The target is the gamma subunit of a bacterial 2-oxoglutarate oxidoreductase: MLTKCMFSGSGGQGSALMAKLVCLASIKEGLKVVMTQTYGIEQRGGDSTAYVIVSDGPIGSPIVEKDATVAVALSKSIYDLCFEGTAPGGTLFCNTSLVEEPRAPEGFVQVGLPVSDMAMEAGSVRSANMVMLGAVLARTGLLKLETVEQVLTETMGAKKPALLEMNIKALHTGYEAGLKG

The starting binder is a nanobody: EVQLLESGGGEVQPGGSLRLSCAASGFTVSSYFMSWYRQAPGKQREWVSTIFFFGFPVYAESVKGRFTISRDNAKNTLYLQMSSLRAEDTAVYYCAKSEIFYFGVDKPEQAVDYWGQGTLVTVKP

This is the structural model for those sequences.
């Protein structure tokens, strides 16, 4: 299994946190991981993209370029980039709270979820990335939900316990939605 | 100009402790994957530990629980606190900067952008 993840959104930290959790949870599950620093977590035009490659076998190239097997578009401004970056047979997750008329997919599966609206219901729109990550885990089976939960707790629990609680709730909300879809 | 200058190596008895330092210039240590590698005589360079740009440490199984990687962002310096040292820890220790992090792969050292000159740690038999 080889999974090439592309996590994109506005404001930067949302997509970087998704990549961080996938990377650390993959290590905890004994998988091979390549994580590329997204050019110093670049904030060009307010958008950012983070990349992680996960495999149970050899990883040849550290680059995700128009061959993402899992792509996440959290905002309208980077949706076209993610659409064109998704490989045939891959899956594009898009935030339909902000992407109102998603394009028809071309050889890949597109999963639309209103994750900003769902995150608001779960406590805060700032957790939209965690709702989306939950859905990704449910649809792809890339990682166990509980492993990602453990990593999230280890990385923020002592510092920001209220934020941790909201993010855990958001993660579970997204996971349940992803299972139903 | 990127430079990595290691210090703190020396001779120590088994069970002893040492703290290695790596003074960095030409870049900000908190913006990259910062790692320690080591090379024993006659062996290939092996990964010891990485601190991610977001501050999270990861360790090779052989050193987990005995070594602690850390950094001081104000001093732009990477550290390796070594305790419970064993004879098999004898090696030249290298500071490393990279934009790519590999885990569980062959030859992770190939992802390193810049190396320090190394500092020798000798654990007496």
């Amino acid at each position: 299994m080889l999974t090439k993840c592309m996590f994109s959104g506005s404001g930067g930290q949302g997509s970087a946190l998704m990549a961080k959790l996938v990377c650390l949870a993959s290590i905890k599950e004994g998988l091979k991981v390549v994580m590329t620093q997204t050019y110093g977590i670049e904030q060009r035009g307010g958008d950012s993209t983070a990349y992680v490659i996960v495999s149970d076998g050899p990883i040849g190239s550290p680059i995700v370029e128009k061959d993402a097997t899992v792509a996440v578009a959290l905002s309208k401004s980077i949706y076209d980039l993610c659409f064109e970056g998704t490989a045939p047979g891959g899956t594009l997750f898009c935030n339909t709270s902000l992407v109102e008329e998603p394009r028809a997919p071309e050889g890949f599966v597109q999963v639309g979820l209103p994750v900003s609206d769902m995150a608001m219901e779960a406590g805060s729109v700032r957790s939209a990335n965690m709702v989306m990550l939950g859905a990704v885990l449910a649809r792809t089976g890339l990682l166990k939900l509980e492993t990602v939960e453990q990593v999230l707790t280890e990385t923020m629990g002592a510092k920001k316990p209220a934020l941790l609680e909201m993010n855990i709730k958001a993660l579970h909300t997204g996971y349940e939605a992803g299972l139903k879809g | 100009e990127v430079q990595l200058l290691e210090s703190g190596g020396g001779e120590v008895q088994p069970g002893g402790s040492l703290r290695l330092s790596c003074a960095a210039s030409g870049f900000t240590v908190s913006s990259y994957f910062m790692s320690w590698y080591r090379q024993a005589p006659g062996k290939q360079r092996e990964w010891v530990s990485t601190i991610f740009f977001f501050g999270f440490p990861v360790y090779a199984e052989s050193v987990k629980g005995r070594f602690t990687i850390s950094r001081d962002n104000a001093k732009n310096t990477l550290y390796l606190q070594m305790s419970s040292l064993r004879a098999e820890d004898t090696a030249v220790y290298y500071c490393a900067k990279s934009e790519i992090f590999y885990f569980g792969v062959d030859k992770p050292e190939q992802a390193v952008d810049y190396w320090g000159q190394g500092t020798l740690v000798t654990v007496k038999p």

The site centres on a target strand, Lys32 to Thr36, followed by Gln37 in a loop. Beside it lie a helix bearing Lys20, Cys23, Leu24 and Ile27, and a loop bearing Ile59 and Pro62. The binder's CDR3 runs along the strand, CDR2 faces the helix and target Met35, and CDR1 sits near the strand's end. Numbering is sequential along each chain, without an antibody scheme. All structures and binding effects here are computed predictions, not measurements.

Changing phenylalanine 53 to threonine, in CDR2, leaves the prediction about level. The ring rests against target Gln37, which the smaller threonine only grazes, so that contact seems to be worth little. The starting design remains the running best.

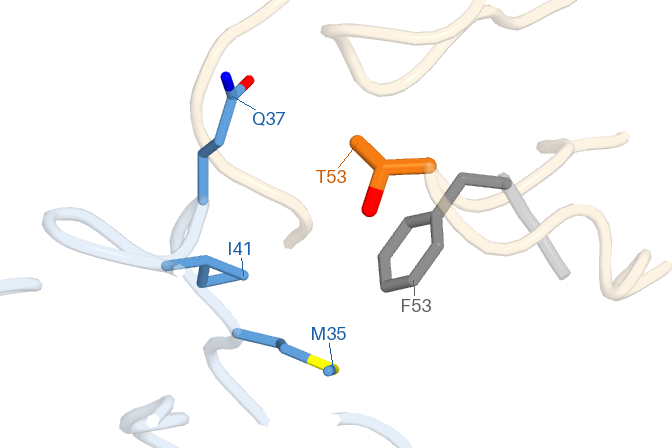
Phenylalanine 53 to threonine, with the old side chain gray, the new one orange, and target Met35, Gln37 and Ile41 blue. These views use one predicted model apiece and draw its polar contacts as dashes; a bond that most other predictions lack is treated as absent in the text.

With phenylalanine 103 to aspartate, in CDR3, the variant comes out behind in the prediction. Phe103 lays its ring on target Ile27 and shares a backbone hydrogen bond with target Val33. The aspartate variant cannot be placed reliably, plausibly because a short, charged side chain suits this nonpolar surface poorly.

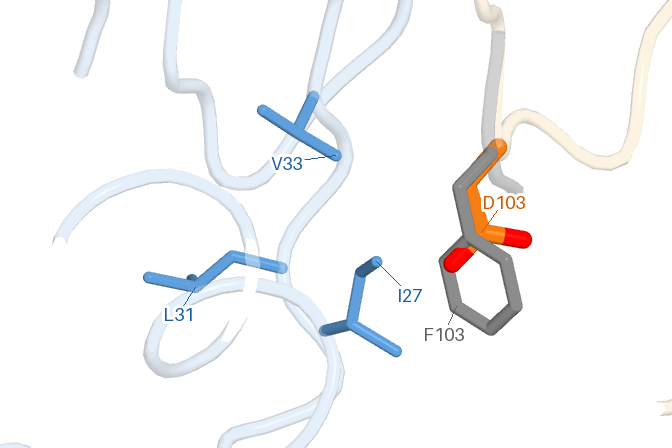
Phenylalanine 103 to aspartate, beside target Ile27, Leu31 and Val33.

Also in CDR3, phenylalanine 101 to isoleucine has a neutral predicted effect. Both residues form a backbone hydrogen bond with target Met35, but isoleucine trades the ring's contacts with target Cys23 and Ile27 for contact with Met35. Binder Gly104 also loses its hydrogen bond to target Lys32. The gains and losses may simply cancel.

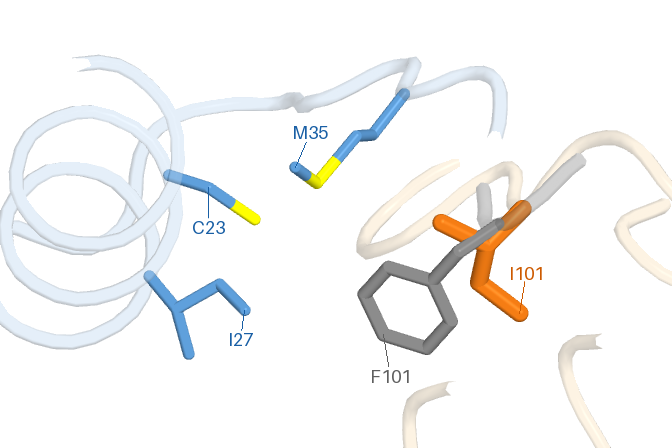
Phenylalanine 101 to isoleucine, with target Cys23, Ile27 and Met35.

Phenylalanine 53 to glycine makes no appreciable difference to the prediction. With its side chain gone, the position has no consistent contact with the target, which again suggests that the ring is dispensable.

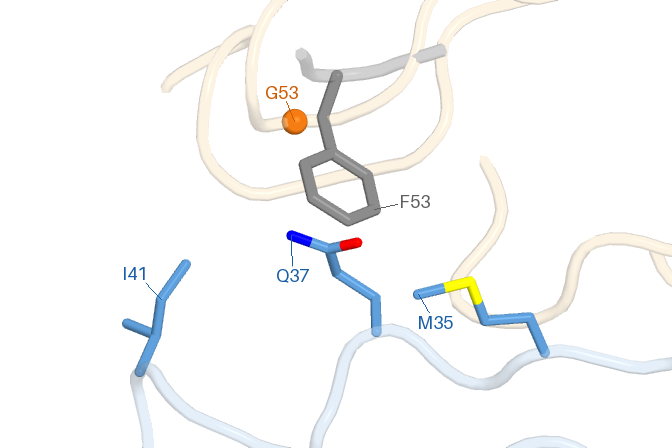
Phenylalanine 53 to glycine, near target Met35, Gln37 and Ile41.

Changing phenylalanine 101 to leucine brings a predicted gain, and this variant becomes the running best. Leucine keeps the backbone bond to target Met35 while giving up the ring's contacts with the helix. Binder Phe52 now reaches target Ile27, although binder Phe56 loses touch with target Thr155. Leucine may leave room for Phe52 to settle against the helix. Isoleucine, equal in size but branched nearer the backbone, gives no such gain, so shape probably matters.

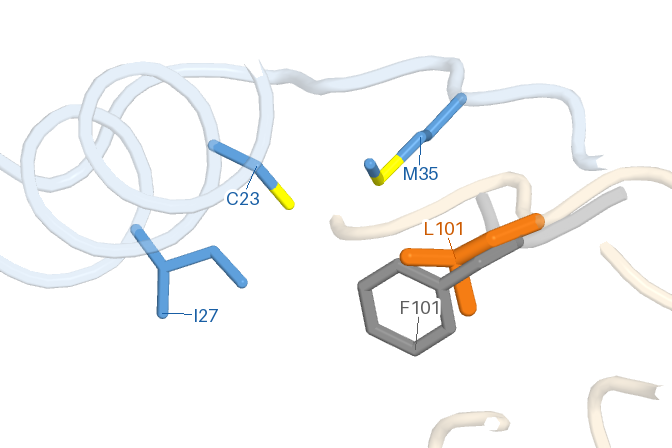
Phenylalanine 101 to leucine, with target Cys23, Ile27 and Met35.

On the Leu101 background, glutamate 99 to aspartate leaves the modelled interface about as good as before. This CDR3 position bonds to target Gln37 backbone to backbone, and shortening the acidic side chain preserves that link.

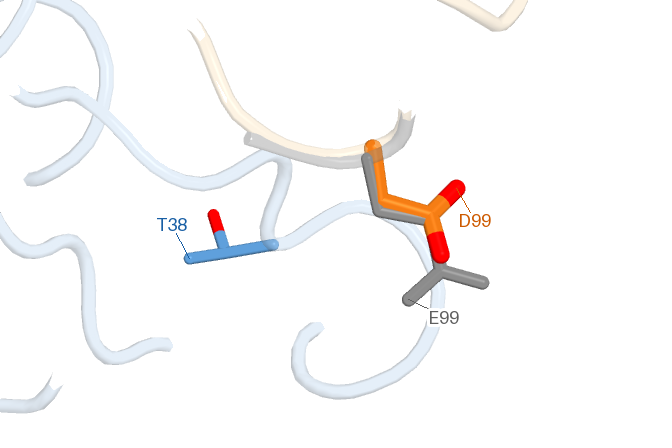
Glutamate 99 to aspartate, near target Thr38.

With glutamate 99 to proline, the modelled interface improves, and Pro99 joins Leu101 in the running best. The backbone bond to target Gln37 persists, and binder Leu101 now nestles against target Met35. Proline has no amide hydrogen to donate, but its carbonyl can still accept a hydrogen bond. Its ring restricts the backbone, which may hold CDR3 in a shape that fits the strand.

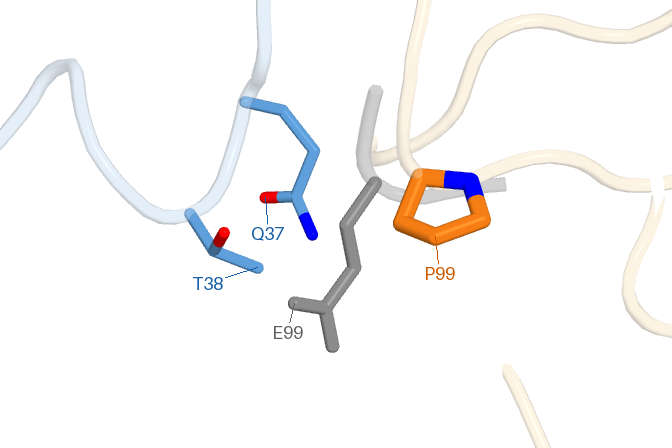
Glutamate 99 to proline, beside target Gln37 and Thr38.

Phenylalanine 53 to tyrosine comes out even in the prediction. In the running best, the ring touches target Met35 as well as Gln37, and tyrosine does the same. Its added hydroxyl finds no evident use.

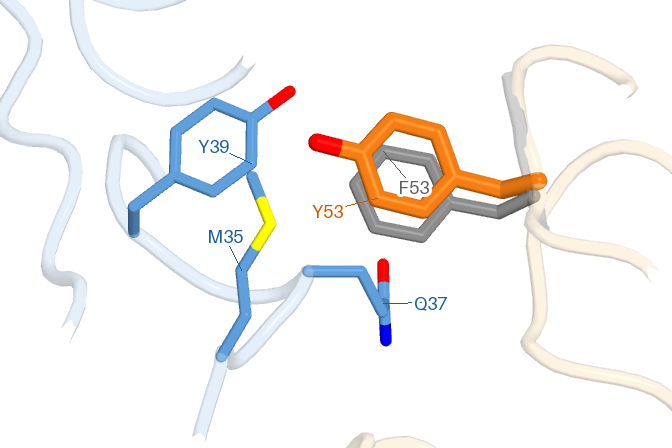
Phenylalanine 53 to tyrosine, with target Met35, Gln37 and Tyr39.

For valine 105 to phenylalanine, in CDR3, the predicted effect is positive. Valine contacts only target Lys32, whereas the ring extends to target Val34 and Ile59 too. The benefit probably comes from covering more nonpolar surface between the strand and the neighbouring loop. The running best now carries Pro99, Leu101 and Phe105.

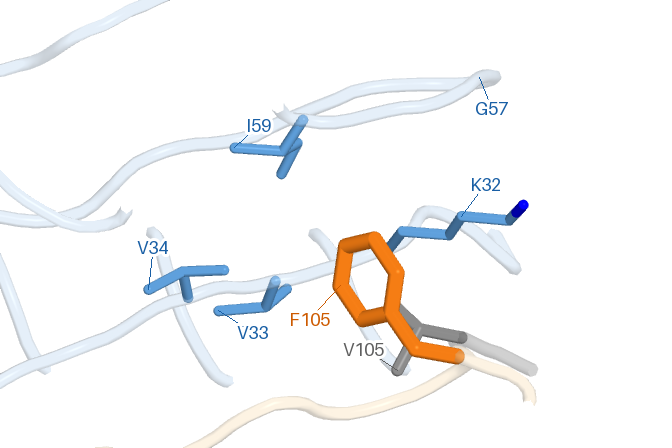
Valine 105 to phenylalanine, among target Lys32, Val33, Val34, Gly57 and Ile59.

Changing leucine 101 to phenylalanine produces a large predicted loss. The restored ring regains target Ile27 and keeps the backbone bond, but binder Phe52 loses Ile27 and binder Phe54 loses target Leu24. A new contact between binder Phe33 and target Thr36 does not compensate. The ring appears to compete with CDR2 for space on the helix, a reminder to judge a residue by its neighbours' contacts as well as its own.

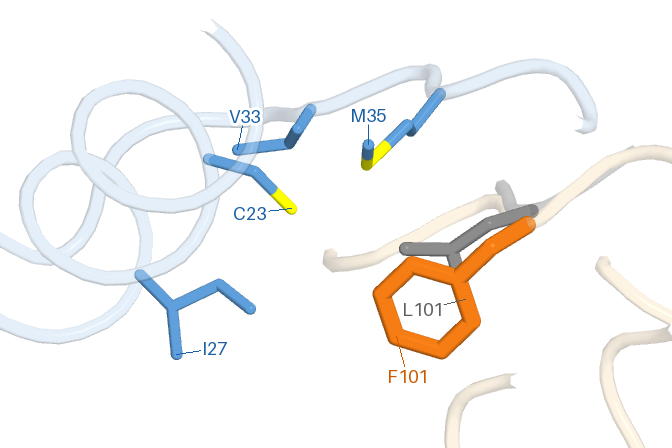
Leucine 101 to phenylalanine, with target Cys23, Ile27, Val33 and Met35.

Leucine 101 to methionine comes out behind in the prediction. The backbone bond to target Met35 survives, but the side chain no longer rests on that residue, and binder Phe52 again loses target Ile27. Binder Tyr32 and Phe33 pick up target Gln37 and Thr36, respectively. Being nonpolar is apparently not enough, and the longer, more flexible chain may fit less snugly than leucine.

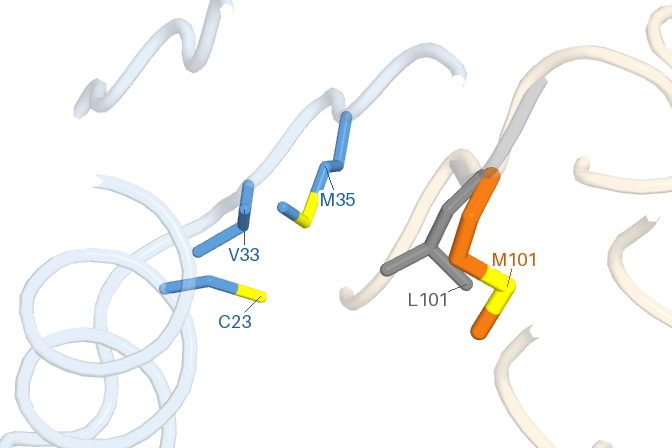
Leucine 101 to methionine, beside target Cys23, Val33 and Met35.

In CDR1, phenylalanine 33 to serine has a strongly negative predicted effect. Phe33 lies against target Met35, and with serine the model finds no dependable arrangement of the complex. A small polar group presumably cannot replace the ring's cover of the methionine.

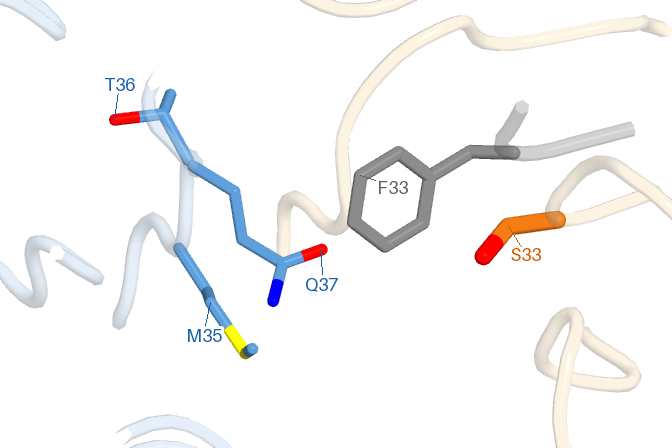
Phenylalanine 33 to serine, with target Met35, Thr36 and Gln37.

Serine 31 to lysine, also in CDR1, leaves the prediction essentially unchanged. Ser31 only brushes target Gln37 in the running best, while the lysine variant recovers a backbone hydrogen bond to it, as seen in the starting design. The extra bond brings no evident advantage, and the change is not kept.

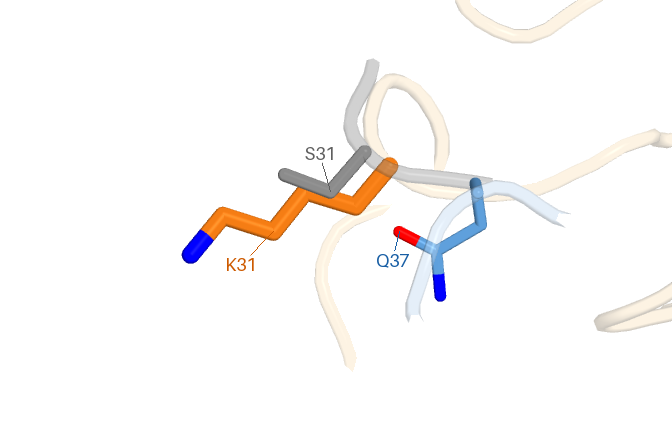
Serine 31 to lysine, next to target Gln37.

With phenylalanine 103 to proline, the modelled interface deteriorates sharply. Proline removes both the aromatic ring that covers target Ile27 and an amide hydrogen that may serve in pairing with target Val33. Either could matter, but the variant's placement is too uncertain to tell.

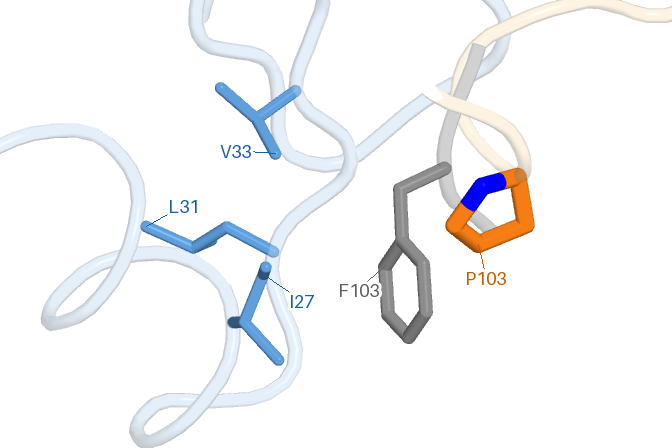
Phenylalanine 103 to proline, beside target Ile27, Leu31 and Val33.

Phenylalanine 33 to methionine comes out far behind in the prediction. As with serine, no trustworthy binding geometry emerges. Since a sizeable nonpolar replacement also fares badly, the contact with target Met35 may depend on a flat, rigid ring.

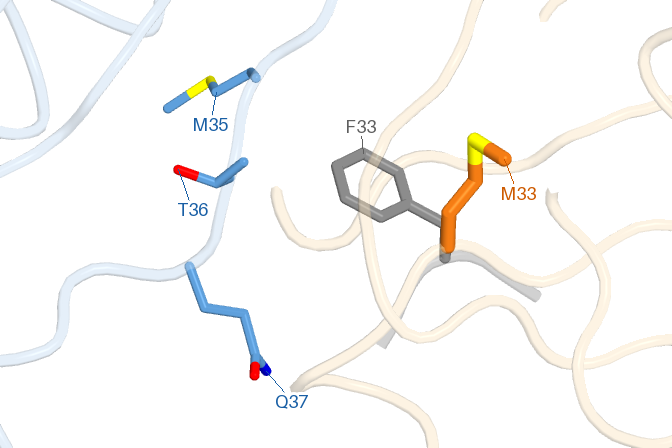
Phenylalanine 33 to methionine, with target Met35, Thr36 and Gln37.

Changing tyrosine 102 to threonine, in CDR3, gives a large predicted loss. Tyrosine spans target Val34 and Pro62, while threonine only skims target Val33 and Val34. Threonine generally suits strands, but here it seems too short to bridge to the loop.

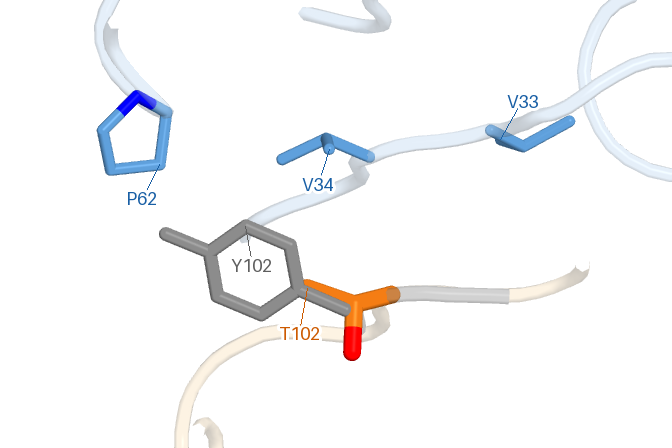
Tyrosine 102 to threonine, near target Val33, Val34 and Pro62.

For phenylalanine 56 to isoleucine, in CDR2, the predicted effect is negative. Both side chains touch target Leu24, so the local contacts do not explain the result. Binder Tyr102 does lose target Pro62, which may reflect a shift in how the whole nanobody sits.

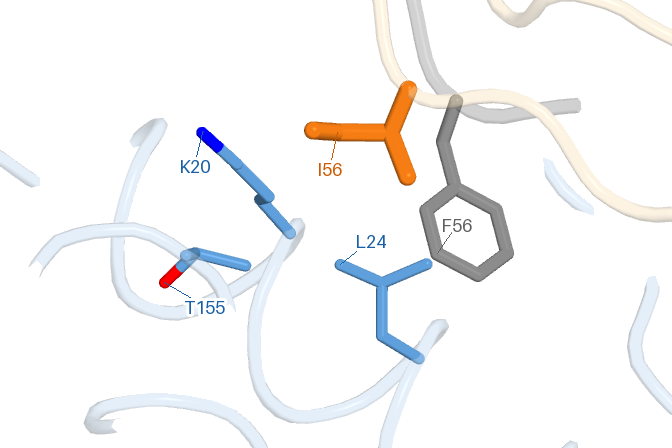
Phenylalanine 56 to isoleucine, with target Lys20, Leu24 and Thr155.

With leucine 101 to tyrosine, the modelled interface deteriorates greatly. Tyrosine keeps the backbone bond and reaches target Cys23 and Ile27, and binder Phe56 regains target Thr155. Yet binder Phe52 and Phe54 lose target Ile27 and Leu24, respectively, just as with phenylalanine. This supports the idea that a ring here crowds CDR2.

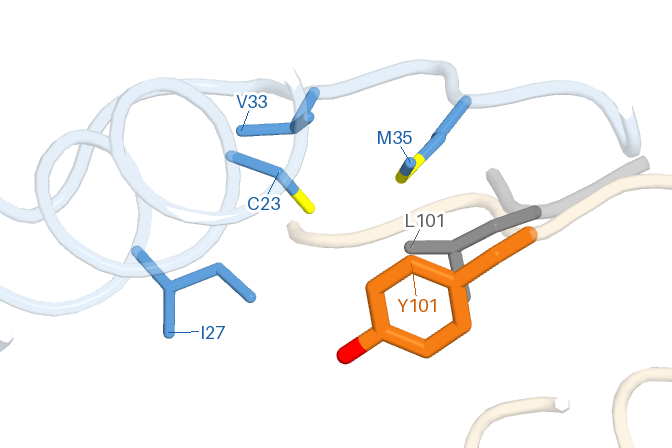
Leucine 101 to tyrosine, among target Cys23, Ile27, Val33 and Met35.

The best design overall combines glutamate 99 to proline, phenylalanine 101 to leucine and valine 105 to phenylalanine. It comes out far ahead of the start in the prediction, with a confidently modelled interface.

Its sequence is: EVQLLESGGGEVQPGGSLRLSCAASGFTVSSYFMSWYRQAPGKQREWVSTIFFFGFPVYAESVKGRFTISRDNAKNTLYLQMSSLRAEDTAVYYCAKSPILYFGFDKPEQAVDYWGQGTLVTVKP

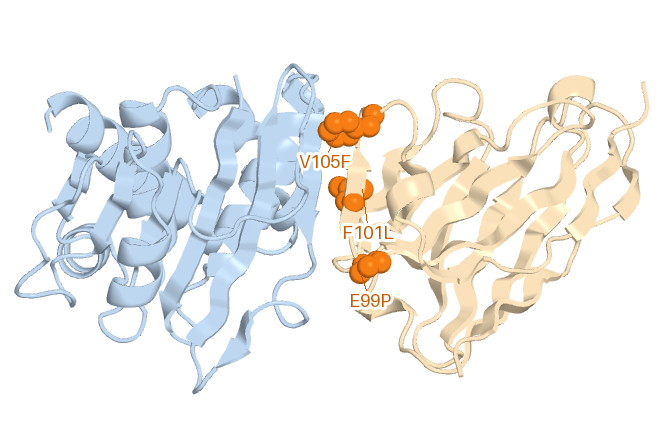
The final complex, with the target pale blue, the binder pale orange, and side chains that differ from the start as orange spheres.

For this target, the predictions favor a CDR3 that pairs with the strand through its backbone, binder 101 to target Met35 and binder 103 to target Val33, surrounded by well-fitted nonpolar side chains. Rings suit binder position 102 over target Val34 and Pro62, position 103 over target Ile27, and position 105 over target Lys32, Val34 and Ile59. Leucine is the best of the residues tried at 101, apparently because it lets binder Phe52 and Phe54 lie against the helix, and proline is preferred to an acidic residue at 99.

Outside CDR3, the predictions favor keeping binder Phe33 on target Met35 and binder Phe56 on target Leu24, while positions 31 and 53 tolerate the changes tried. They argue against a ring or methionine at 101, aspartate or proline at 103, and trading the rings at 33, 56 or 102 for smaller, nonaromatic side chains.